# Mutating a minibinder against molybdenum cofactor guanylyltransferase

The target is molybdenum cofactor guanylyltransferase from Alphaproteobacteria.

Target sequence: MRVAGLVLAGGGSRRMGGGDKFLLELAGKPLIEHVVERLAPQVDGIAISANCEPALLPPGLAVLPDRAPSRGPLSGLLSGLRWAAEVGASHVATAAADTPFLPRDLVPRLATALGDRDVAIAASRGRFHPTFGLWSADLLPALADYLDTSPTSRVLDFANARGNAFADFPALPDDPFFNVNEPGDIDEARRRAGA

Starting binder sequence: MIRKLTNEEGQEIFSEPVPPNPDLIKEYRGVIRENLAKVGLDPDAKNVSILAKDDPEEGRVIFYINVEEKDKSVVVYELIVPR

Predicted structure:
């Protein structure tokens, strides 16, 4: 199994109107750099799915823009699956750009859960985290068709339409899928990082 | 009755495909709305999507309601309705 890493950083229009949360700093580094640092040892190369200016992103990584009209994270996944085909990867591991404490065993655990399926999704504390998944590169035609024909474009809906596995992660003492969405969240992230 | 799925239940249920089924959702819209209201959900909310599985041998339709939270995590509910 050769796994390409894909950081989902979407929301380019939000950056231009409201700021990009994944650029907020934690311990002197943007959140997205923490994500890349944790994901890189688990994968065979990383690309970033983003629609913002590449200069705002970590240097030296491929940046994969959505083409219009973007249908959210699934459009990012489509770009990632195309990139996986170009680099000869059999699977894509996705991670959200604003989740600085993602498991250091994310990809191994997803791979173990995958079995014979095309998709494994992360879960913790009775919730599903569809932005953290392991996707077969063979899904490219099916995802393209889904985006053309489906009334919904949510990541979990596509996974459910394929039939998917879940990998359940411990959330105690701290949920590894904690993400920074609101002003108070960065303070919580700093507490976890400083302890 | 509408109920929240555990991770283990989701594992079992979604091991088989559950594609979108807009015709079933349209047909049962009133029942879906009534039941989602019991748990404070609106089927037309932007953070809610619904999948449907026809189960004619058991005389029922099963709805799976994916609810995206502010933190991007998803809670899944199951609603079973007699045909």
């Amino acid at each position: 199994m050769r796994v390409a890493g894909l950081v989902l950083a979407g929301g380019g229009s939000r950056r231009m109107g409201g700021g990009d949360k994944f650029l907020l700093e934690l311990a002197g580094k943007p959140l997205i750099e923490h994500v890349v640092e944790r994901l890189a040892p688990q994968v065979d190369g990383i690309a970033i799915s983003a629609n913002c200016e590449p200069a705002l992103l970590p240097p030296g990584l491929a940046v994969l823009p959505d083409r219009a009209p973007s249908r959210g994270p699934l459009s990012g996944l489509l770009s990632g699956l195309r990139w996986a085909a170009e680099v000869g990867a059999s699977h894509v591991a996705t991670a959200a750009a604003d989740t600085p404490f993602l498991p250091r065993d994310l990809v191994p655990r997803l791979a173990t859960a995958l079995g014979d399926r095309d998709v494994a999704i992360a879960a913790s504390r009775g919730r599903f985290h569809p932005t953290f998944g392991l996707w077969s590169a063979d899904l490219l035609p099916a995802l393209a068709d889904y985006l053309d024909t489906s009334p919904t474009s949510r990541v979990l809906d596509f996974a459910n339409a394929r039939g998917n596995a879940f990998a359940d992660f411990p959330a105690l003492p701290d949920d590894p899928f904690f993400n920074v969405n609101e002003p108070g969240d960065i303070d919580e992230a700093r507490r976890r990082a400083g302890a | 009755m509408i109920r929240k799925l555990t991770n283990e239940e989701g594992q079992e249920i979604f091991s088989e495909p559950v594609p979108p089924n807009p015709d079933l959702i349209k047909e049962y819209r009133g029942v879906i709305r009534e039941n989602l209201a019991k748990v404070g959900l609106d089927p037309d909310a932007k953070n809610v999507s619904i999948l449907a599985k026809d189960d004619p041998e058991e005389g029922r339709v099963i709805f799976y309601i994916n609810v995206e939270e502010k933190d991007k995590s998803v809670v899944v509910y199951e609603l079973i309705v007699p045909r």

Nothing here has been measured: the structures and every change in binding are computed predictions.

## 1. K70→R

Is K70→R worth making if we want tighter binding?

Result: Probably not; predicted binding is about the same. The binder's loop residue 70 hydrogen-bonds to target N181 through its backbone, before and after. Arginine adds a salt bridge to target E182 but also approaches the positive target R15, so attraction and repulsion may cancel. The starting design remains the current lead.

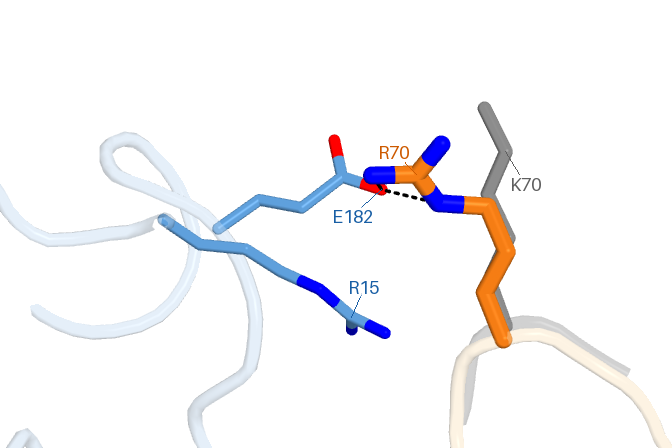
K70→R beside target R15 and E182, with the old side chain gray, the new one orange and target residues blue. Throughout, dashed lines are the polar contacts of just the one model drawn; only those that persist from model to model count as bonds in the text.

## 2. Q11→I/N66→H

Does Q11→I/N66→H compromise binding relative to the current lead?

Result: Yes, predicted binding suffers, and we keep neither mutation. In the binder's first helix, I11 still touches target F166 but loses glutamine's hydrogen bond to that residue's backbone and its contact with target A165. On strand 3, H66 retains asparagine's hydrogen bonds to target D157 and N160 while pressing against both and target L156. Either mutation could be responsible.

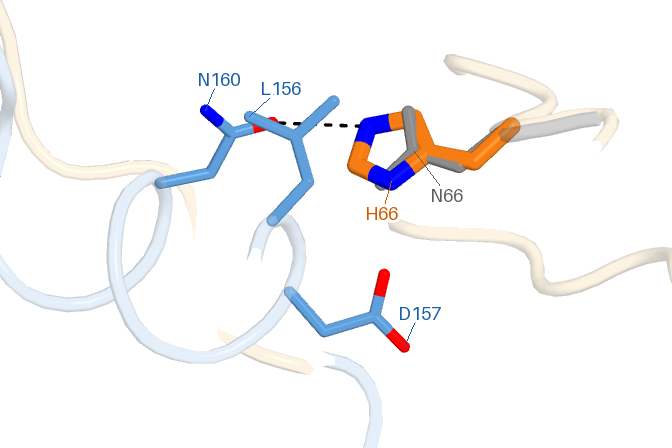
N66→H with target L156, D157 and N160.

## 3. E68→I

Is binding impaired by E68→I?

Result: Yes, severely, in the prediction. E68, on the binder's third strand, forms a salt bridge with target R154. Isoleucine has no charge to offer, and the mutant cannot be placed reliably on the target. That suggests the charge pair anchors the interface, and E68 stays.

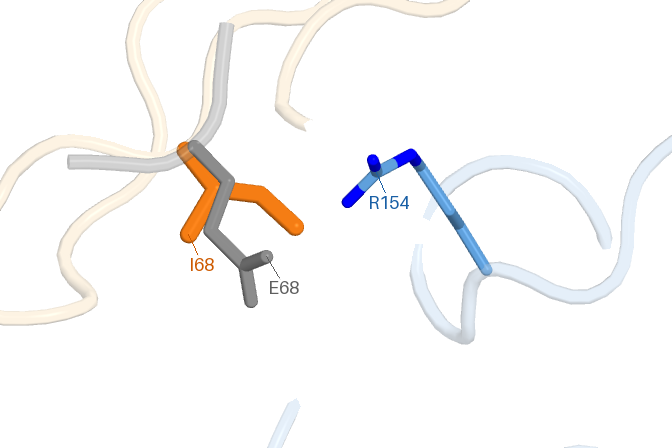
E68→I laid onto the earlier design's pose, beside target R154.

## 4. K70→T/V74→A

Is binding better after K70→T/V74→A, or not?

Result: It is predicted to be far worse, so we discard both. In the current lead, K70's backbone bonds to target N181, while V74 on strand 4 pairs backbones with target F128 and nestles against target P130 and L156. Alanine may leave that nonpolar patch underfilled, but the mutant has no dependable pose, and we cannot separate the mutations.

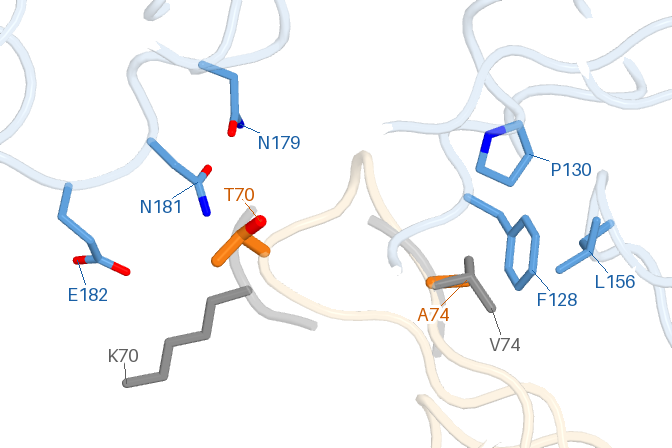
K70→T/V74→A with target F128, P130, L156, N179, N181 and E182.

## 5. F14→S/E16→S

How, does F14→S/E16→S change binding?

Result: It leaves predicted binding about as it is. The binder's helical F14 lies against target N160 and F166 and bonds to the backbone of target N164. Serine gives up the packing but still bonds to that backbone. Loop position 16 only grazes target N160 and G163 either way, and binder N7 loses contact with target G126. The contacts do not explain why these losses are tolerated. The current lead stands.

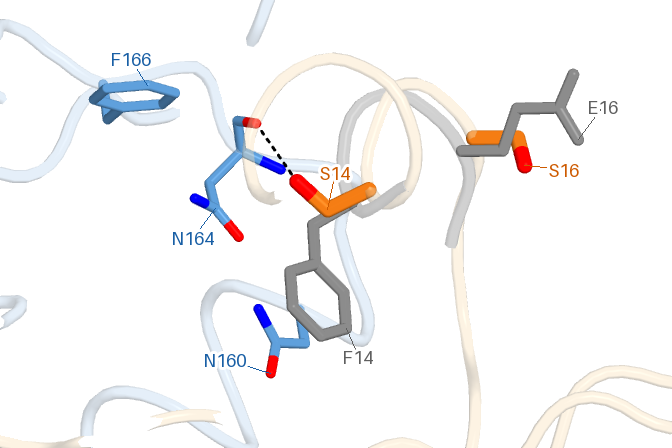
F14→S/E16→S with target N160, N164 and F166.

## 6. N7→L

Is N7→L worth synthesizing for tighter binding?

Result: Likely yes; predicted binding improves. In the binder's first helix, N7 touches target G126 and D168 and hydrogen-bonds to the latter. Leucine gives up that bond and the G126 contact, but reaches target A123, F128 and F166 while staying against D168. Covering this largely nonpolar surface probably outweighs the lost bond. This mutant becomes the current lead.

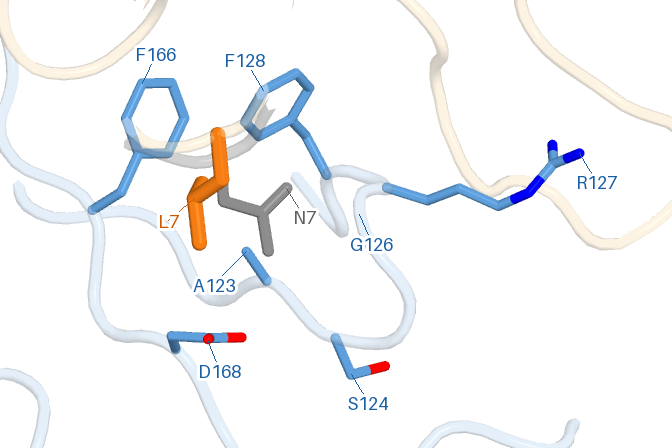
N7→L among target residues including A123, G126, F128, F166 and D168.

## 7. S49→R/E68→P

Does S49→R/E68→P weaken binding compared with the current lead?

Result: Yes, the predicted loss is large, and no trustworthy pose emerges. Binder S49, on strand 2, had hydrogen-bonded to target D157, and E68 had paired with target R154. Proline removes the charge and suits a strand poorly, though the bulky arginine may contribute too. Both are dropped.

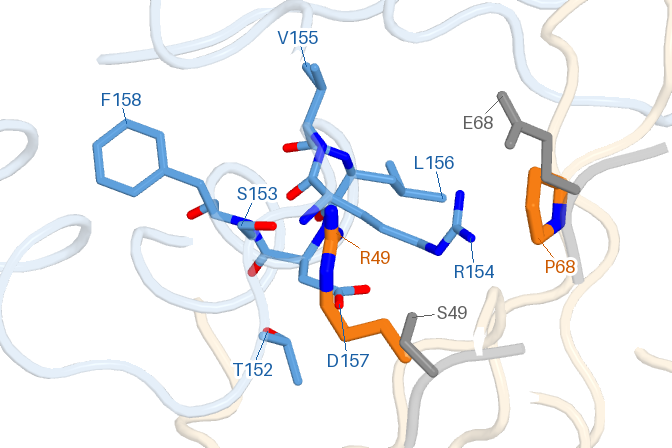
S49→R/E68→P laid onto the earlier pose, along target T152 through F158.

## 8. K46→M/S73→V

Is binding harmed by K46→M/S73→V?

Result: Yes, it is expected to fall sharply, and neither is kept. The binder's loop residue K46 bonds to target R154 through its backbone, and S73 on strand 4 touches and hydrogen-bonds to target R127. Valine replaces that hydroxyl with a branched, nonpolar shape, but with the mutant's placement uncertain, the cause stays open.

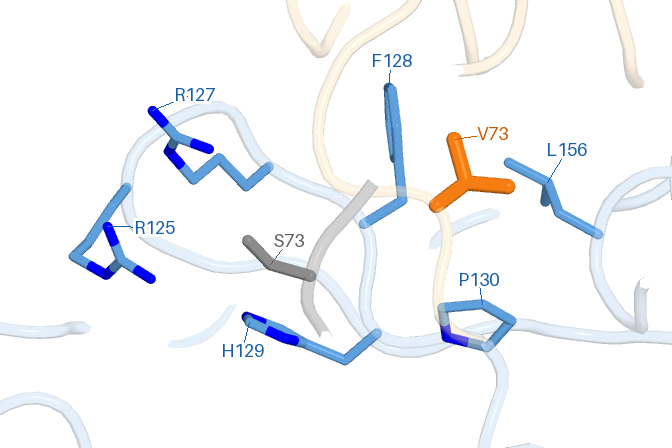
S73→V laid onto the earlier pose, near target R125, R127, F128, H129, P130 and L156.

## 9. V18→P/E68→A

Does V18→P/E68→A make binding better, or not?

Result: No, modelled binding is much worse, with no settled pose. The binder's loop residue V18 shares a backbone hydrogen bond with target N160, which proline, lacking an amide hydrogen, may disrupt. A68 cannot form the salt bridge to target R154. Either loss might suffice, and we retain the current lead.

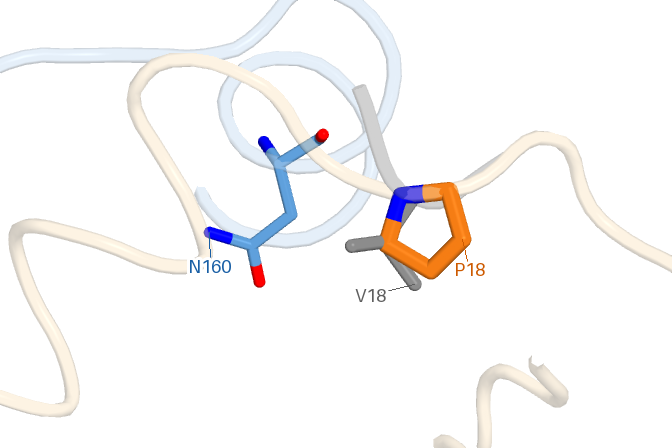
V18→P laid onto the earlier pose, beside target N160.

## 10. V74→T

What does V74→T do to binding?

Result: Predicted binding hardly moves. Threonine keeps the binder's backbone bond to target F128 and its contacts with target P130 and L156. It is branched like valine and similar in size, so matching the shape seems enough here, even with a hydroxyl. With no gain, V74 stays.

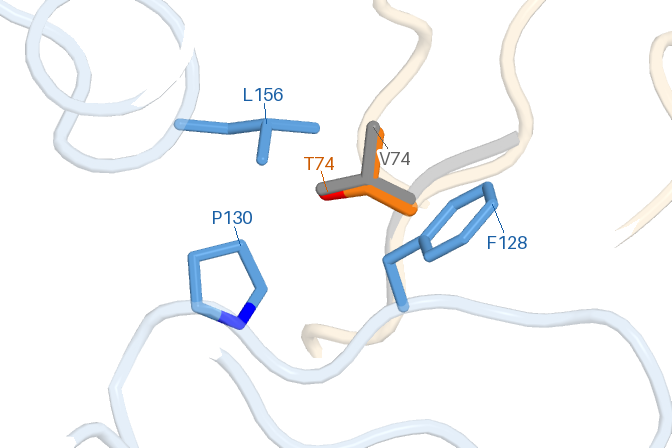
V74→T with target F128, P130 and L156.

## 11. E68→D/D71→Y

Would E68→D/D71→Y be worth making for a tighter complex?

Result: Probably not; computed binding looks unchanged. The binder's shorter D68 still reaches target R154. In the loop, Y71 keeps the backbone bond to target N179 and trades a salt bridge with target R125 for packing against target N179, N181 and D185, plus a hydrogen bond to D185.

Elsewhere, binder K72 gains a salt bridge to target D98, while L7 leaves target A123 and S73 loses its bond to target R127. Gains and losses may balance, and neither mutation is adopted.

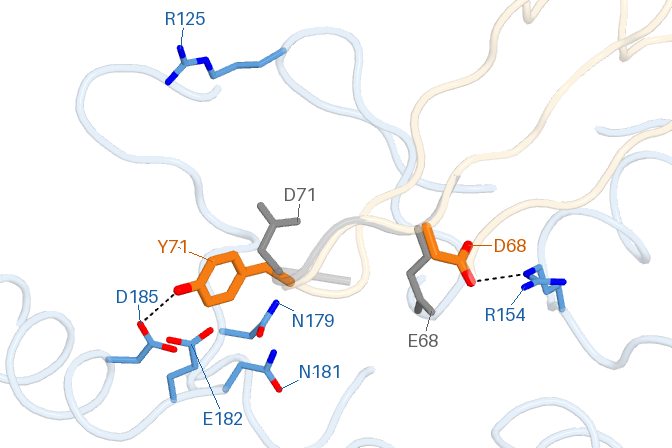
E68→D/D71→Y with target R125, R154, N179, N181, E182 and D185.

## 12. L7→R/Q11→V

Does L7→R/Q11→V compromise the current lead's binding?

Result: Yes, heavily, by prediction. Binder R7 gains a salt bridge to target D168 but abandons leucine's contacts with target F128 and F166. Binder V11 touches target F166 without glutamine's hydrogen bond or its contact with target A165. The new charge pair apparently cannot repay these combined losses, so both mutations go.

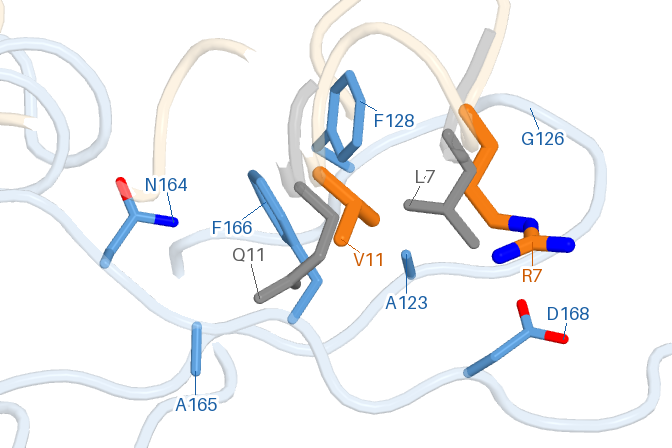
L7→R/Q11→V near target residues including A123, F128, A165, F166 and D168.

## 13. F14→L

Does F14→L impair binding?

Result: Yes, predicted binding is weaker. The binder's L14 preserves the backbone bond to target N164 and the contact with target F166, but no longer reaches target N160. Lost packing is an incomplete explanation, since F14→S/E16→S loses more and holds level. We keep F14.

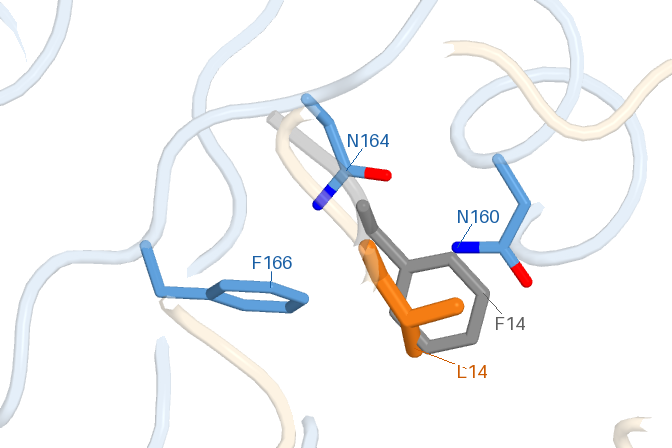
F14→L with target N160, N164 and F166.

## 14. V75→H

Is binding better with V75→H, or not?

Result: No, it is expected to be worse. V75, on the binder's fourth strand, rests against target R127. Histidine keeps that contact and adds a hydrogen bond, so the contacts alone do not explain the decline. Perhaps stripping water from the polar ring costs more than the bond returns. Valine stays.

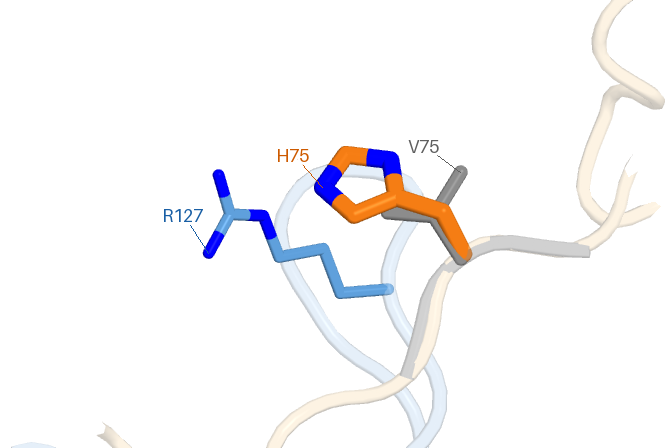
V75→H beside target R127.

## 15. F14→R

Briefly, how does F14→R change binding?

Result: It erodes predicted binding. The binder's R14 touches target N160 but loses both the contact with target F166 and the backbone bond to target N164. Losing that bond may contribute, although leucine keeps it and also falls behind. The current lead is unchanged.

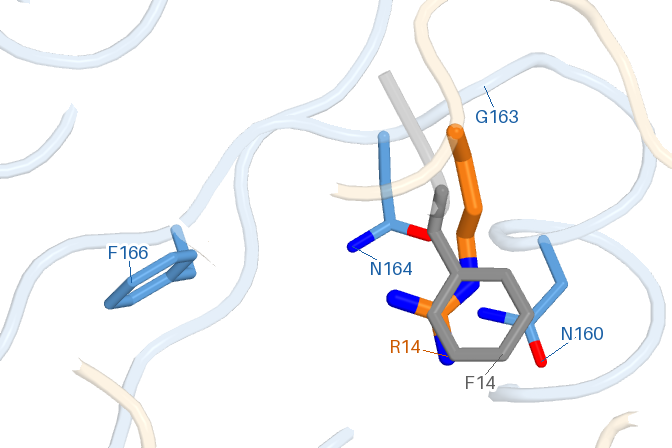
F14→R with target N160, G163, N164 and F166.

## 16. N66→L/E69→D

Is N66→L/E69→D worth synthesizing if tighter binding is the goal?

Result: No, it is predicted to bind far worse. On the binder's third strand, L66 still touches target L156 but cannot make asparagine's hydrogen bonds to target D157 and N160. Binder L51 also loses those two partners, and L7 loses target D168.

There are gains: D69 forms a salt bridge with target R127, which E69 only brushes, and binder Q11, K70 and K72 pick up target F128, E182 and T131, respectively. The broken polar network plausibly outweighs them, though neither mutation is tested alone. We discard both.

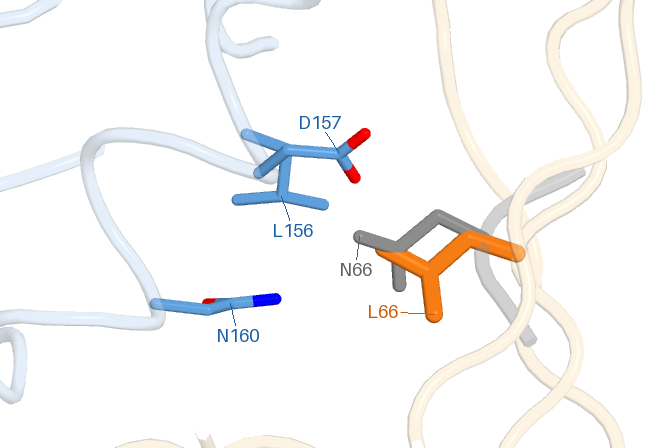
N66→L with target L156, D157 and N160.

## 17. Q11→E/S73→A

Does Q11→E/S73→A compromise binding relative to the current lead?

Result: No, it is a predicted improvement, and both mutations join L7 in the current lead. Binder E11 only skims target F166, losing the hydrogen bond there and the contact with target A165. A73 stays against target R127 without serine's hydrogen bond, and L7 slips off target A123.

Meanwhile, binder D71 and K72 gain salt bridges to target R127 and D98, respectively. The benefit may lie in this neighboring loop, but we cannot credit either mutation alone.

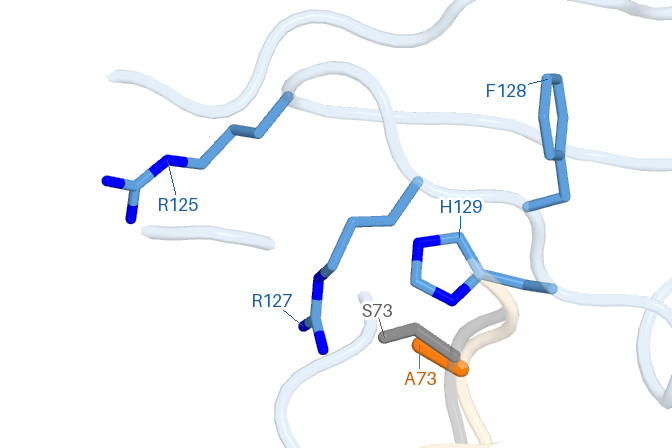
S73→A with target R125, R127, F128 and H129.

## 18. K46→D/V76→I

Is binding impaired by K46→D/V76→I?

Result: Not at all; predicted binding is enhanced, and both are kept. Binder D46 retains the backbone bond to target R154, where a negative charge may be more welcome than lysine's positive one. On strand 4, I76 keeps valine's contact with target F128 and extends to target L156, plausibly filling nonpolar space better. Binder K72 loses its salt bridge to target D98. Either mutation, or both, could supply the gain.

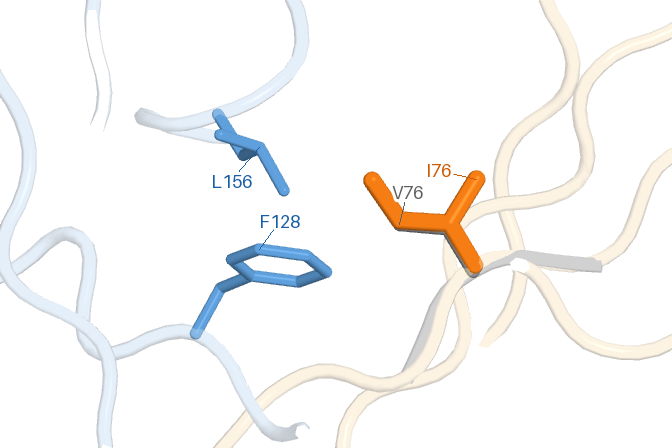
V76→I with target F128 and L156.

## The final design

The best design carries N7→L/Q11→E/K46→D/S73→A/V76→I. It is predicted to bind far better than the start, with a confidently modelled interface.

Final binder sequence: MIRKLTLEEGEEIFSEPVPPNPDLIKEYRGVIRENLAKVGLDPDADNVSILAKDDPEEGRVIFYINVEEKDKAVVIYELIVPR

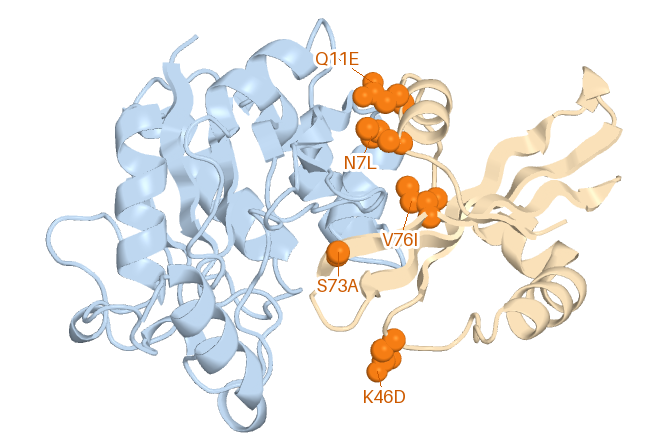
The final complex, with the target pale blue, the binder pale orange and side chains that differ from the start as orange spheres.

## What does this target want from a binder?

The predictions favor polar partners around target R154, D157 and N160. Binder position 68 appears to need an acid: glutamate serves, aspartate is tolerated in a double mutant, and every mutant without the charge fares far worse. Binder S49 and N66 supply hydrogen bonds nearby, with L51 packed alongside.

They also favor nonpolar side chains against target F128, P130, L156 and F166. Leucine at binder position 7 is the only gain isolated by a single mutation. Position 74 accepts valine or threonine, and I76 helps when introduced with D46. F14 is the prudent choice over leucine or arginine, although serine is tolerated alongside S16.

Around target R127, the favored binder offers acidic E69 and D71, along with V75 and a small A73, which arrives paired with E11. Backbone hydrogen bonds from binder positions 14, 18, 46, 70, 71 and 74 complete the interface.

The predictions argue against removing the acid at binder position 68 or placing histidine at 75, and, less directly, against proline at 18 or leucine at 66. An added hydrogen bond or salt bridge is no guarantee of better predicted binding, so ask what is given up to make it.